Antibody mutations against a putative Se/S carrier protein-like domain

The target is a putative Se/S carrier protein-like domain-containing protein from Oscillospiraceae, possibly just one domain of it. The binder is an antibody Fv. Everything said here about structures and binding comes from computation, not measurement.

Target sequence: MERPMILVSSITYALKGRDLLLSYRISSFVERIPHLSKQTGCGYALYVPKKTDEAETILKEAGIRVLGREKRASTI

Starting Fv: VH: QVQLEQSGAEVKKPGSSVKVSCKASGPNFDRSFISWVRQAPGQGLEWMGRIIPVLDMANYAQKFQGRVTFTADKSTATSYMELRSLKSEDTAVYYCARRDPPKFGFGMDVWGLGTTVTVSS VL: DIVMTQSPLSLPVIPGEPASISCRSSQSLLDSKGNNLLDWYLQKPGQSPQLLIYLASNRASGVPDRFSGSGSGTDFTLTISRVEAEDVGVYYCLQATYTPPYTFGGGTKLEIK

Backbone model:
Amino acid sequence: MERPMILVSSITYALKGRDLLLSYRISSFVERIPHLSKQTGCGYALYVPKKTDEAETILKEAGIRVLGREKRASTI
Amino acid sequence: QVQLEQSGAEVKKPGSSVKVSCKASGPNFDRSFISWVRQAPGQGLEWMGRIIPVLDMANYAQKFQGRVTFTADKSTATSYMELRSLKSEDTAVYYCARRDPPKFGFGMDVWGLGTTVTVSS
Amino acid sequence: DIVMTQSPLSLPVIPGEPASISCRSSQSLLDSKGNNLLDWYLQKPGQSPQLLIYLASNRASGVPDRFSGSGSGTDFTLTISRVEAEDVGVYYCLQATYTPPYTFGGGTKLEIK
């Protein structure tokens, strides 16, 4: 099972993004991504199980910097 | 039905500040994008910036950076624009306008009637 | 900042005839999903602006179908197929890309000959 992830630039933007998406009734979960790069060590993402494309658009329009998309395998 | 009700006209002296209110009726204030747009007499529209109340996050046009502050009070569904160090060039009608983007790119579909601010000595 | 240039500045028309207003941006307004991030607004005399067109070509609710938007990238056109007396006012384009600031064009005044 693949989990759609929207990569964001900071924990602050991840938390703001989650709150914004909730106001549109879009569920999301903040996840830390270990070893994203050597420079930062880790990154942040929003796991958005439903309406992921709509969520990305909302985040971008609000000025929350989206670094990209990723799918990650679920261990559950 | 969404409406934006703005505070009344103001006459100000140079160097002072003005705070204009914009009260929204109807749903979705928190997630709305509230823009402030001004229009000097006989001139075109000038975008000043916007605030997203649920984020308490504002962006300002560079021309106004440092002179303007937007705030939002979610409990009263009211946004405020405060412009400081007023100059005669700030004489204009100030509009608030709302965008509720359930989908990307939905324009500013609701506008206030405007608040006339006159700056004169 | 993205510069928006409108032409003509003034557009006198005869009722019943078509009208066309041009808007050009200093940078492409096309996003990665193929959307053109441009709005059109009308400000009738003594009134607040009202939204006519969003995403370059979509009519806002209640806007008559004689209004249409076209164009892509940097060149956009608002067309009124048959001008009516109630269409007088100043027309503005607005770019609203992801990165503020948003910027208006200088306006086009449509008036009856």

The site spans two helical stretches, Tyr13 to Tyr24 and Asp53 to Ala62, plus loop residues Gly63 and Ile64. Antibody residues carry H: for heavy chain or L: for light chain and are numbered sequentially along each; unprefixed residues are the target's. Each design is made from and compared with the baseline, the best so far.

H:Leu55, in CDR-H2, packs against Lys16 and Leu20 and hydrogen-bonds to Lys16 through its backbone. Which way does H:Leu55 to Trp shift affinity? Downward; predicted affinity drops. The tryptophan has no reliable modelled placement, so excess bulk is only a guess at the cause.

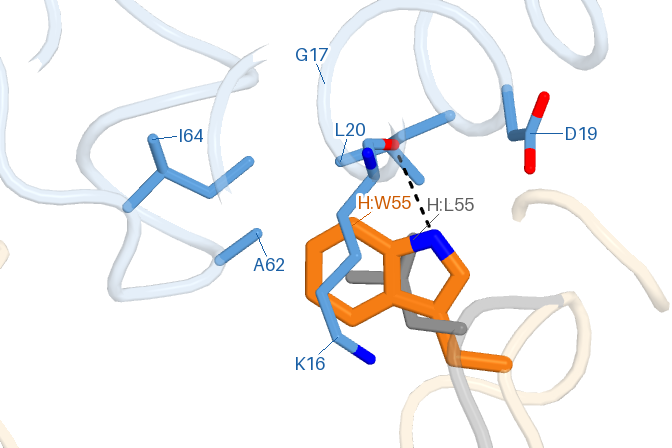
H:Leu55 to Trp near Lys16 and Leu20, with the old side chain gray, the new orange and target residues blue. These views use one predicted model apiece and draw its polar contacts as dashes; some don't hold up in repeat predictions, and the text doesn't count them.

Does H:Leu55 to Ile, at that same contact with Lys16 and Leu20, make a weaker binder? No, a far stronger one is predicted, and it becomes the baseline. Isoleucine keeps those contacts, while H:Phe106 gains Thr57 and H:Met57 loses Lys16. Its branching may fit better, though the contacts hardly explain so large a gain.

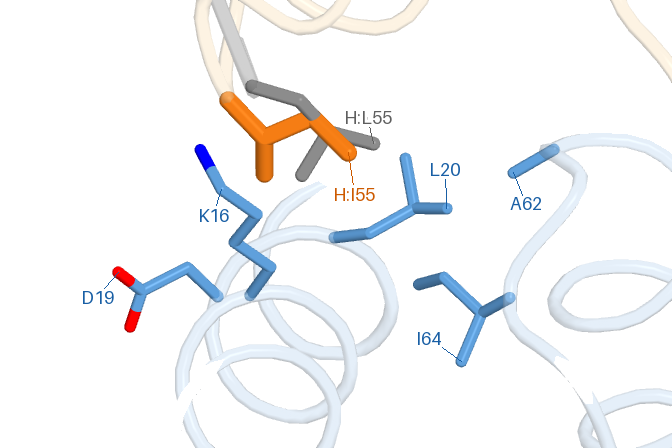
H:Leu55 to Ile near Lys16, Asp19 and Leu20.

H:Lys103, in CDR-H3, has no steady target contact. How does H:Lys103 to Pro change binding? It boosts predicted binding and is carried forward. Proline packs against Glu54, H:Pro101 gains Ile58, H:Pro102 gains Glu61 and H:Val54 gains Ser23, although H:Phe106 leaves Thr57 and Glu61. Proline restricts the backbone and may hold the loop in a shape that suits the helix.

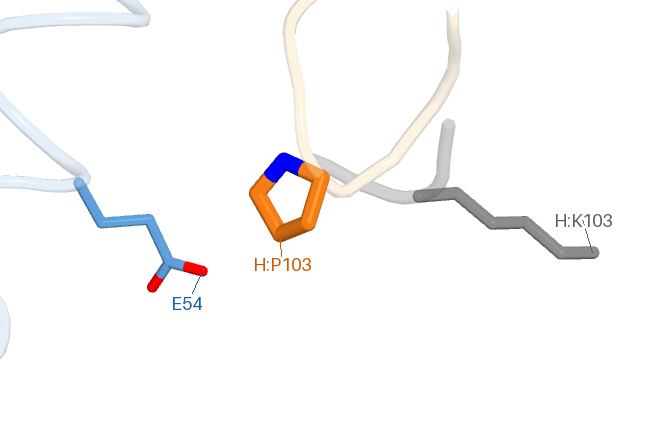
H:Lys103 to Pro beside Glu54.

Neighbouring H:Pro102 rests against Glu61. Does the H:Pro102 to Arg variant bind less well than the baseline? No, about as well in the prediction, and the baseline stays. Arginine packs against Thr57 and Glu61, adding a salt bridge and a backbone hydrogen bond to the latter. Losses elsewhere may cancel this: H:Arg31 with Ser23, H:Phe33 with Glu61 and H:Val54 with Leu20.

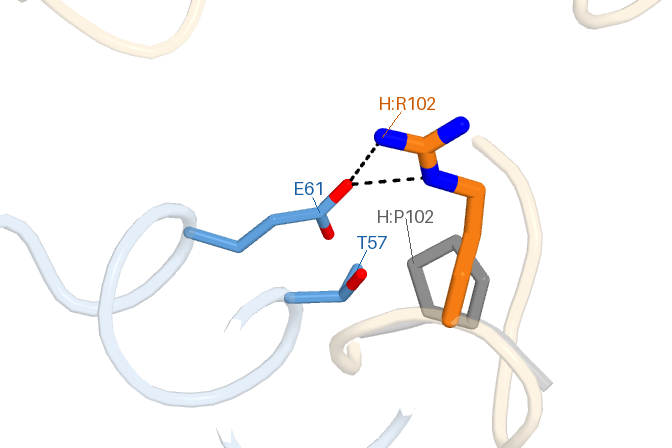
H:Pro102 to Arg beside Thr57 and Glu61.

H:Phe104, also in CDR-H3, lies against Tyr24 and Ile58. Does H:Phe104 to Leu tend to improve or spoil binding? It is predicted to spoil it. Leucine keeps Tyr24 but misses Ile58, and other contacts with Leu20 and Ser23 slip. The larger, flat ring probably spans the two helices better.

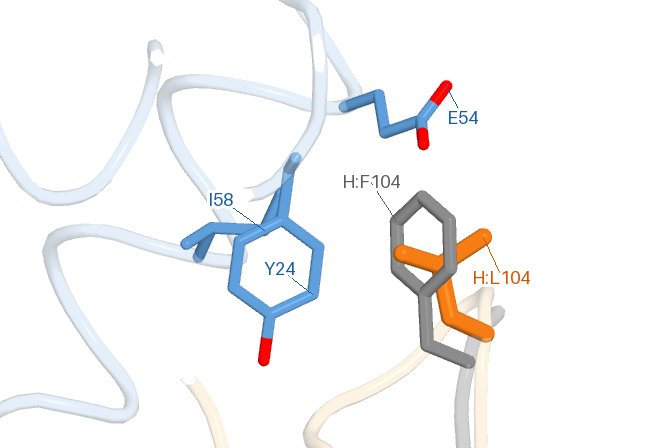
H:Phe104 to Leu near Tyr24, Glu54 and Ile58.

H:Arg50, in CDR-H2, hydrogen-bonds to the Glu61 backbone, and L:Tyr98, in CDR-L3, packs against Lys60 and Glu61. What are H:Arg50 to Ile and L:Tyr98 to Lys together likely to do to binding? Diminish it, by the prediction. Isoleucine cannot make that side-chain hydrogen bond, and lysine only grazes the tyrosine's partners. New Tyr24 contacts from H:Phe33 and H:Asp100 apparently fail to compensate. Either mutation could be responsible.

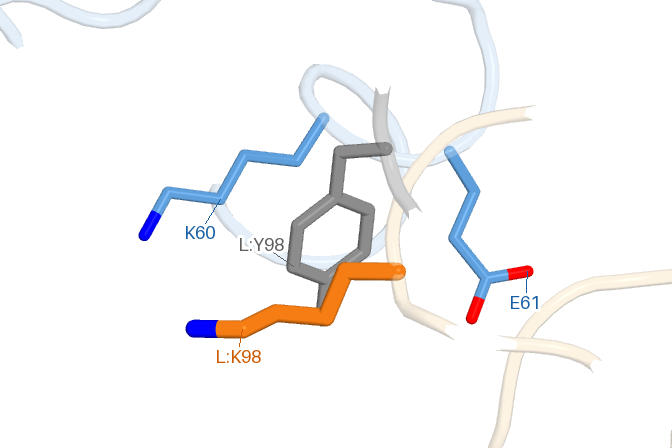
L:Tyr98 to Lys beside Lys60 and Glu61.

H:Asp56, in CDR-H2, brushes Lys16, while H:Pro102 contacts Glu61. In which direction do H:Asp56 to Arg and H:Pro102 to Leu move affinity? Downward; affinity is expected to fall. Arginine finds no steady partner, leucine packs against Tyr24 and Ile58 instead of Glu61, and H:Val54 loses Ser23. A positive charge near Lys16 or a reshaped CDR-H3 could be the cost; the pair cannot tell us which.

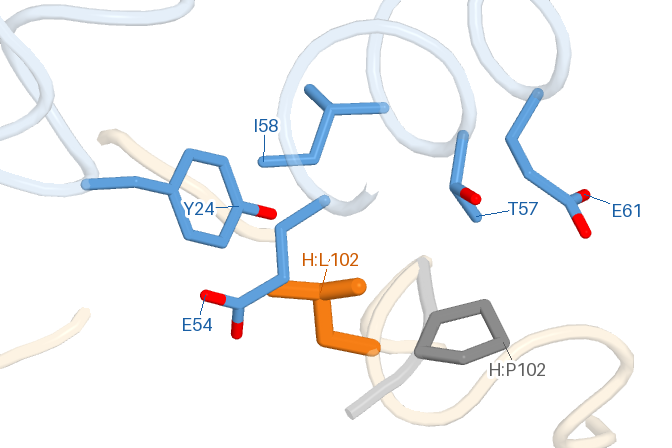
H:Pro102 to Leu near Tyr24, Ile58 and Glu61.

H:Met57, in CDR-H2, touches Tyr13, Gly63 and Ile64, and H:Phe104 touches Tyr24 and Ile58. Do H:Met57 to Phe and H:Phe104 to Tyr make a weaker binder? Yes, weaker as modelled. Tyrosine keeps its position's packing and adds a hydrogen bond to Glu54. The new phenylalanine touches Tyr13 and Lys16 but misses the target's loop. Flexible methionine may fit there better, though neither mutation is tested alone.

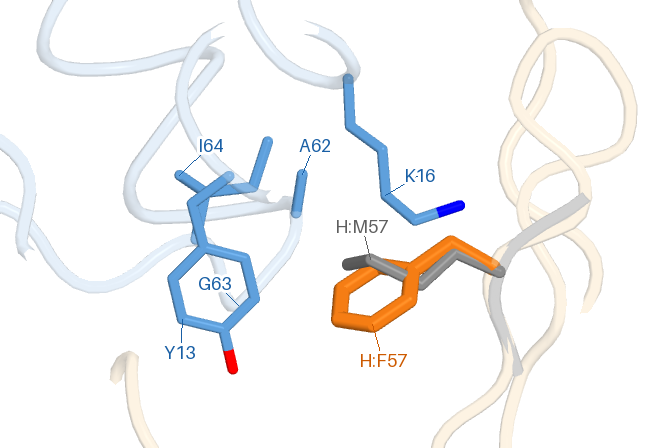
H:Met57 to Phe near Tyr13, Lys16, Gly63 and Ile64.

H:Ile52, in CDR-H2, packs against Ala62. What effect does H:Ile52 to Leu have? It erodes predicted binding. Leucine contacts Leu20 instead, H:Phe33 and H:Val54 both lose Leu20, and H:Arg31 loses its backbone hydrogen bond to Tyr24. Even at equal size, a differently shaped side chain seems to displace its neighbours.

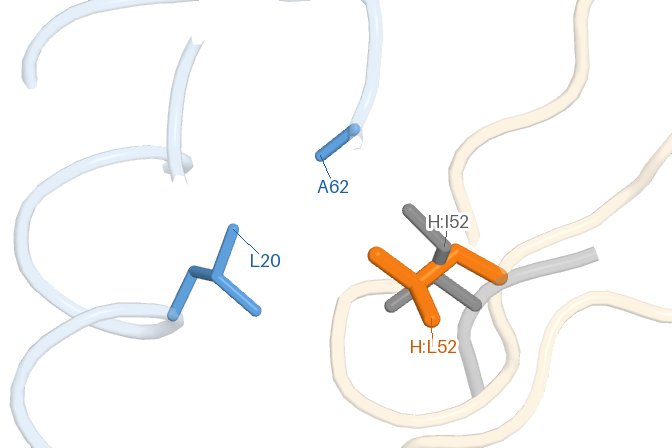
H:Ile52 to Leu near Leu20 and Ala62.

H:Val54, in the same loop, sits against Leu20 and Ser23. Does the H:Val54 to Ala variant bind less well than the baseline? Yes, it is computed to bind less well. Alanine scarcely reaches Ser23 and loses Leu20, probably because one methyl group cannot fill the space.

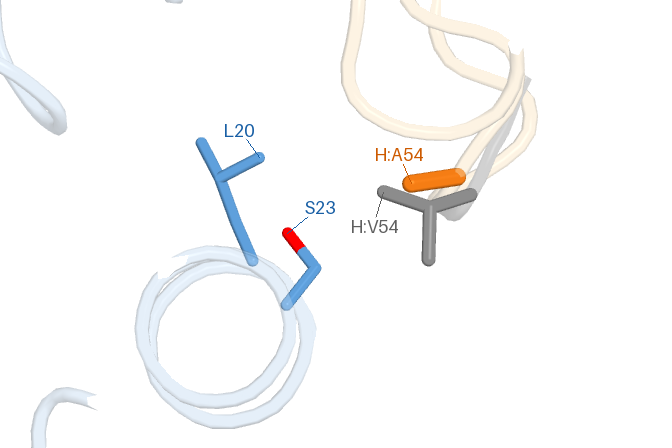
H:Val54 to Ala beside Leu20 and Ser23.

Would H:Val54 to Thr, facing the same two residues, improve or spoil binding? The prediction is that it spoils it. Threonine only brushes both, and H:Arg31 loses its hydrogen bond to Ser23 while H:Asp100 gains one to Tyr24. Threonine has valine's shape with a hydroxyl replacing a methyl, so this spot seems to need nonpolar character as well as size.

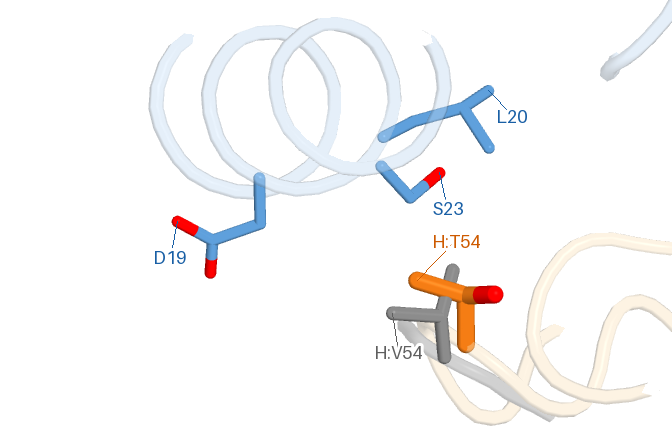
H:Val54 to Thr near Asp19, Leu20 and Ser23.

H:Phe33, in CDR-H1, contacts Leu20, Glu61 and Ala62, and H:Val54 contacts Leu20 and Ser23. What is H:Phe33 to Leu with H:Val54 to Thr likely to do? Greatly diminish predicted binding. Leucine retains only Glu61, threonine only Leu20, and the H:Arg31 bond to Ser23 disappears. The threonine alone costs less, suggesting that losing a ring that bridges both helices adds to the damage.

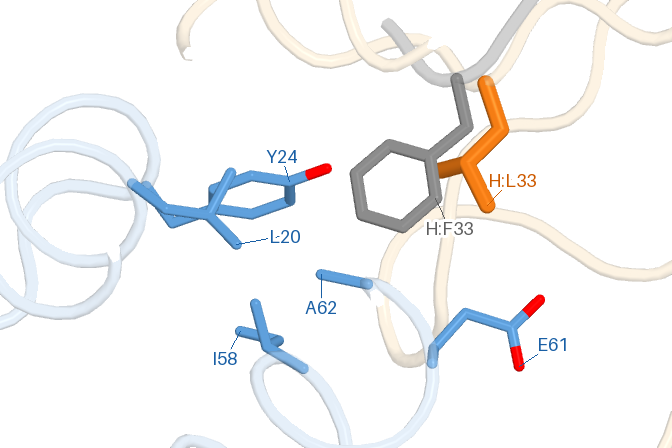
H:Phe33 to Leu near Leu20, Glu61 and Ala62.

Consider again H:Ile52 and its contact with Ala62. Which way does H:Ile52 to Tyr shift affinity? Downward; predicted affinity drops sharply. Tyrosine keeps Ala62, adds Leu20 and hydrogen-bonds to Tyr24, but H:Arg31 loses its hold on Tyr24 and H:Phe33 loses Leu20. As with leucine here, reaching Leu20 appears to come at the neighbours' expense.

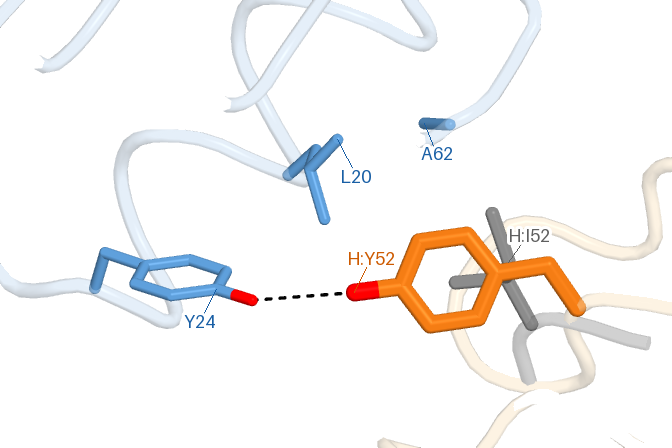
H:Ile52 to Tyr near Leu20, Tyr24 and Ala62.

H:Pro101, in CDR-H3, nestles against Tyr24, Ile58 and Glu61. Does H:Pro101 to Gln make a weaker binder? Yes, a far weaker one is predicted. Glutamine touches and hydrogen-bonds to Tyr24 but gives up the other two, and H:Arg31 loses its Ser23 contacts and its bond to Tyr24. A flexible polar side chain seems a poor substitute for a compact ring between the helices.

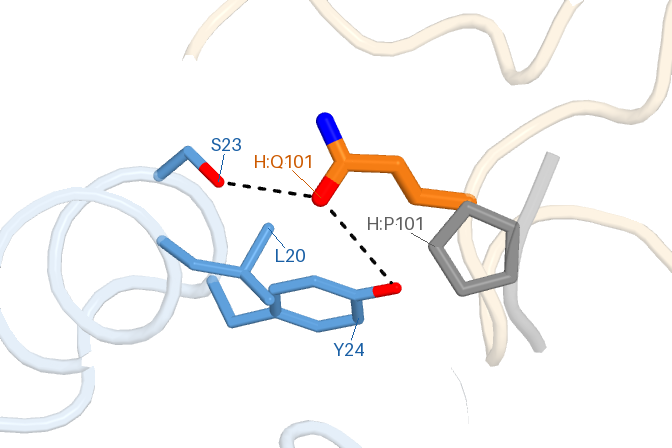
H:Pro101 to Gln near Leu20, Ser23 and Tyr24, with the old binder laid onto the new pose.

How does H:Phe104 to Pro, replacing the ring that meets Tyr24 and Ile58, change binding? It erodes modelled binding. Proline makes no steady target contact, and H:Phe33, H:Val54 and H:Pro101 each lose a partner. Like leucine, it probably lacks the reach this position needs.

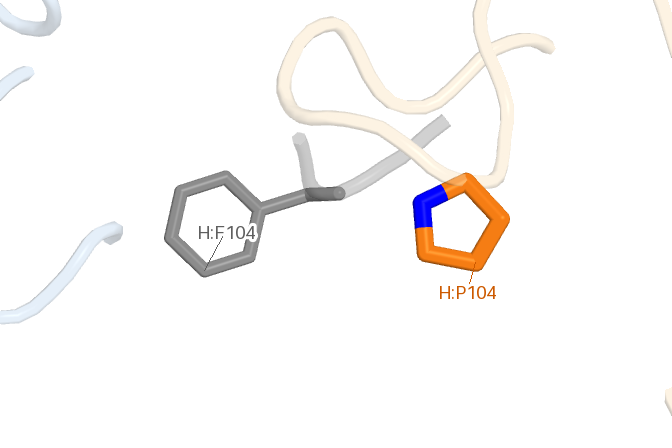
H:Phe104 to Pro, with the old binder laid onto the new pose and no target residue close enough to draw.

In CDR-H3, H:Arg99 forms a salt bridge with Glu61, and H:Asp100 grazes Tyr24. Does the variant with H:Arg99 to Lys and H:Asp100 to Leu bind less well than the baseline? No, it is predicted to bind better, and both mutations are kept. Lysine preserves the salt bridge, leucine still only grazes Tyr24, and H:Met57 gains Lys16 and Ala62. Removing a negative charge may help near this acidic helix, but the contacts offer little explanation and neither mutation can be credited alone.

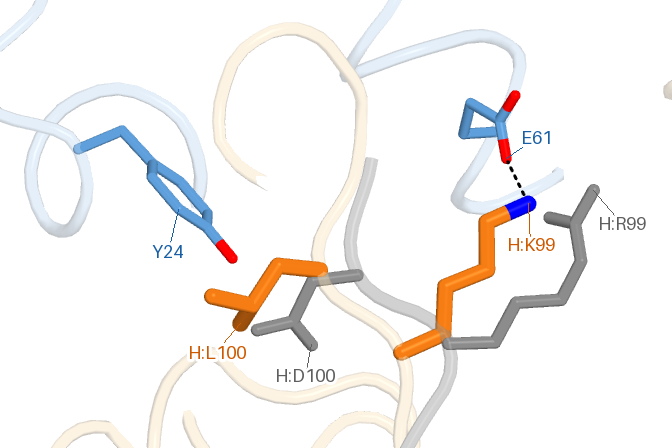
H:Arg99 to Lys and H:Asp100 to Leu near Tyr24 and Glu61.

That design is the best overall, combining H:Leu55 to Ile, H:Lys103 to Pro, H:Arg99 to Lys and H:Asp100 to Leu. It is predicted to bind far better than the starting Fv, with a confidently modelled interface.

Final Fv: VH: QVQLEQSGAEVKKPGSSVKVSCKASGPNFDRSFISWVRQAPGQGLEWMGRIIPVIDMANYAQKFQGRVTFTADKSTATSYMELRSLKSEDTAVYYCARKLPPPFGFGMDVWGLGTTVTVSS VL: DIVMTQSPLSLPVIPGEPASISCRSSQSLLDSKGNNLLDWYLQKPGQSPQLLIYLASNRASGVPDRFSGSGSGTDFTLTISRVEAEDVGVYYCLQATYTPPYTFGGGTKLEIK

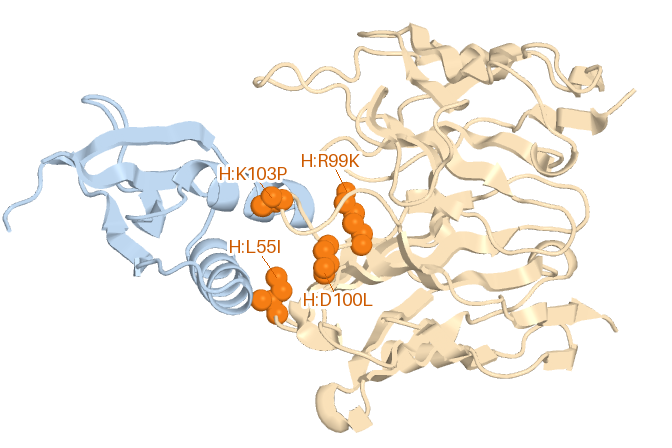
The final complex, with the target pale blue, the binder pale orange and side chains that differ from the start as orange spheres.

For this target, the predictions favor closely fitted nonpolar side chains across both helices: H:Ile55 at Lys16, Asp19 and Leu20, H:Val54 at Leu20 and Ser23, and H:Ile52 at Ala62. They favor aromatic rings at H:Phe33 and H:Phe104 to bridge the helices, with H:Pro101 against Tyr24 and Ile58 and H:Pro103 against Glu54. The best model also retains a positive charge at H:Lys99 for Glu61, hydrogen bonds from H:Arg31 to Ser23 and Tyr24 and from H:Arg50 to the Glu61 and Ala62 backbone, and packing by H:Met57 and L:Tyr98, though these are not tested singly.

The predictions argue against large rings in place of H:Ile52 or H:Ile55, a smaller or polar replacement for H:Val54, shrinking either bridging ring, and new hydrogen bonds gained at the expense of existing packing.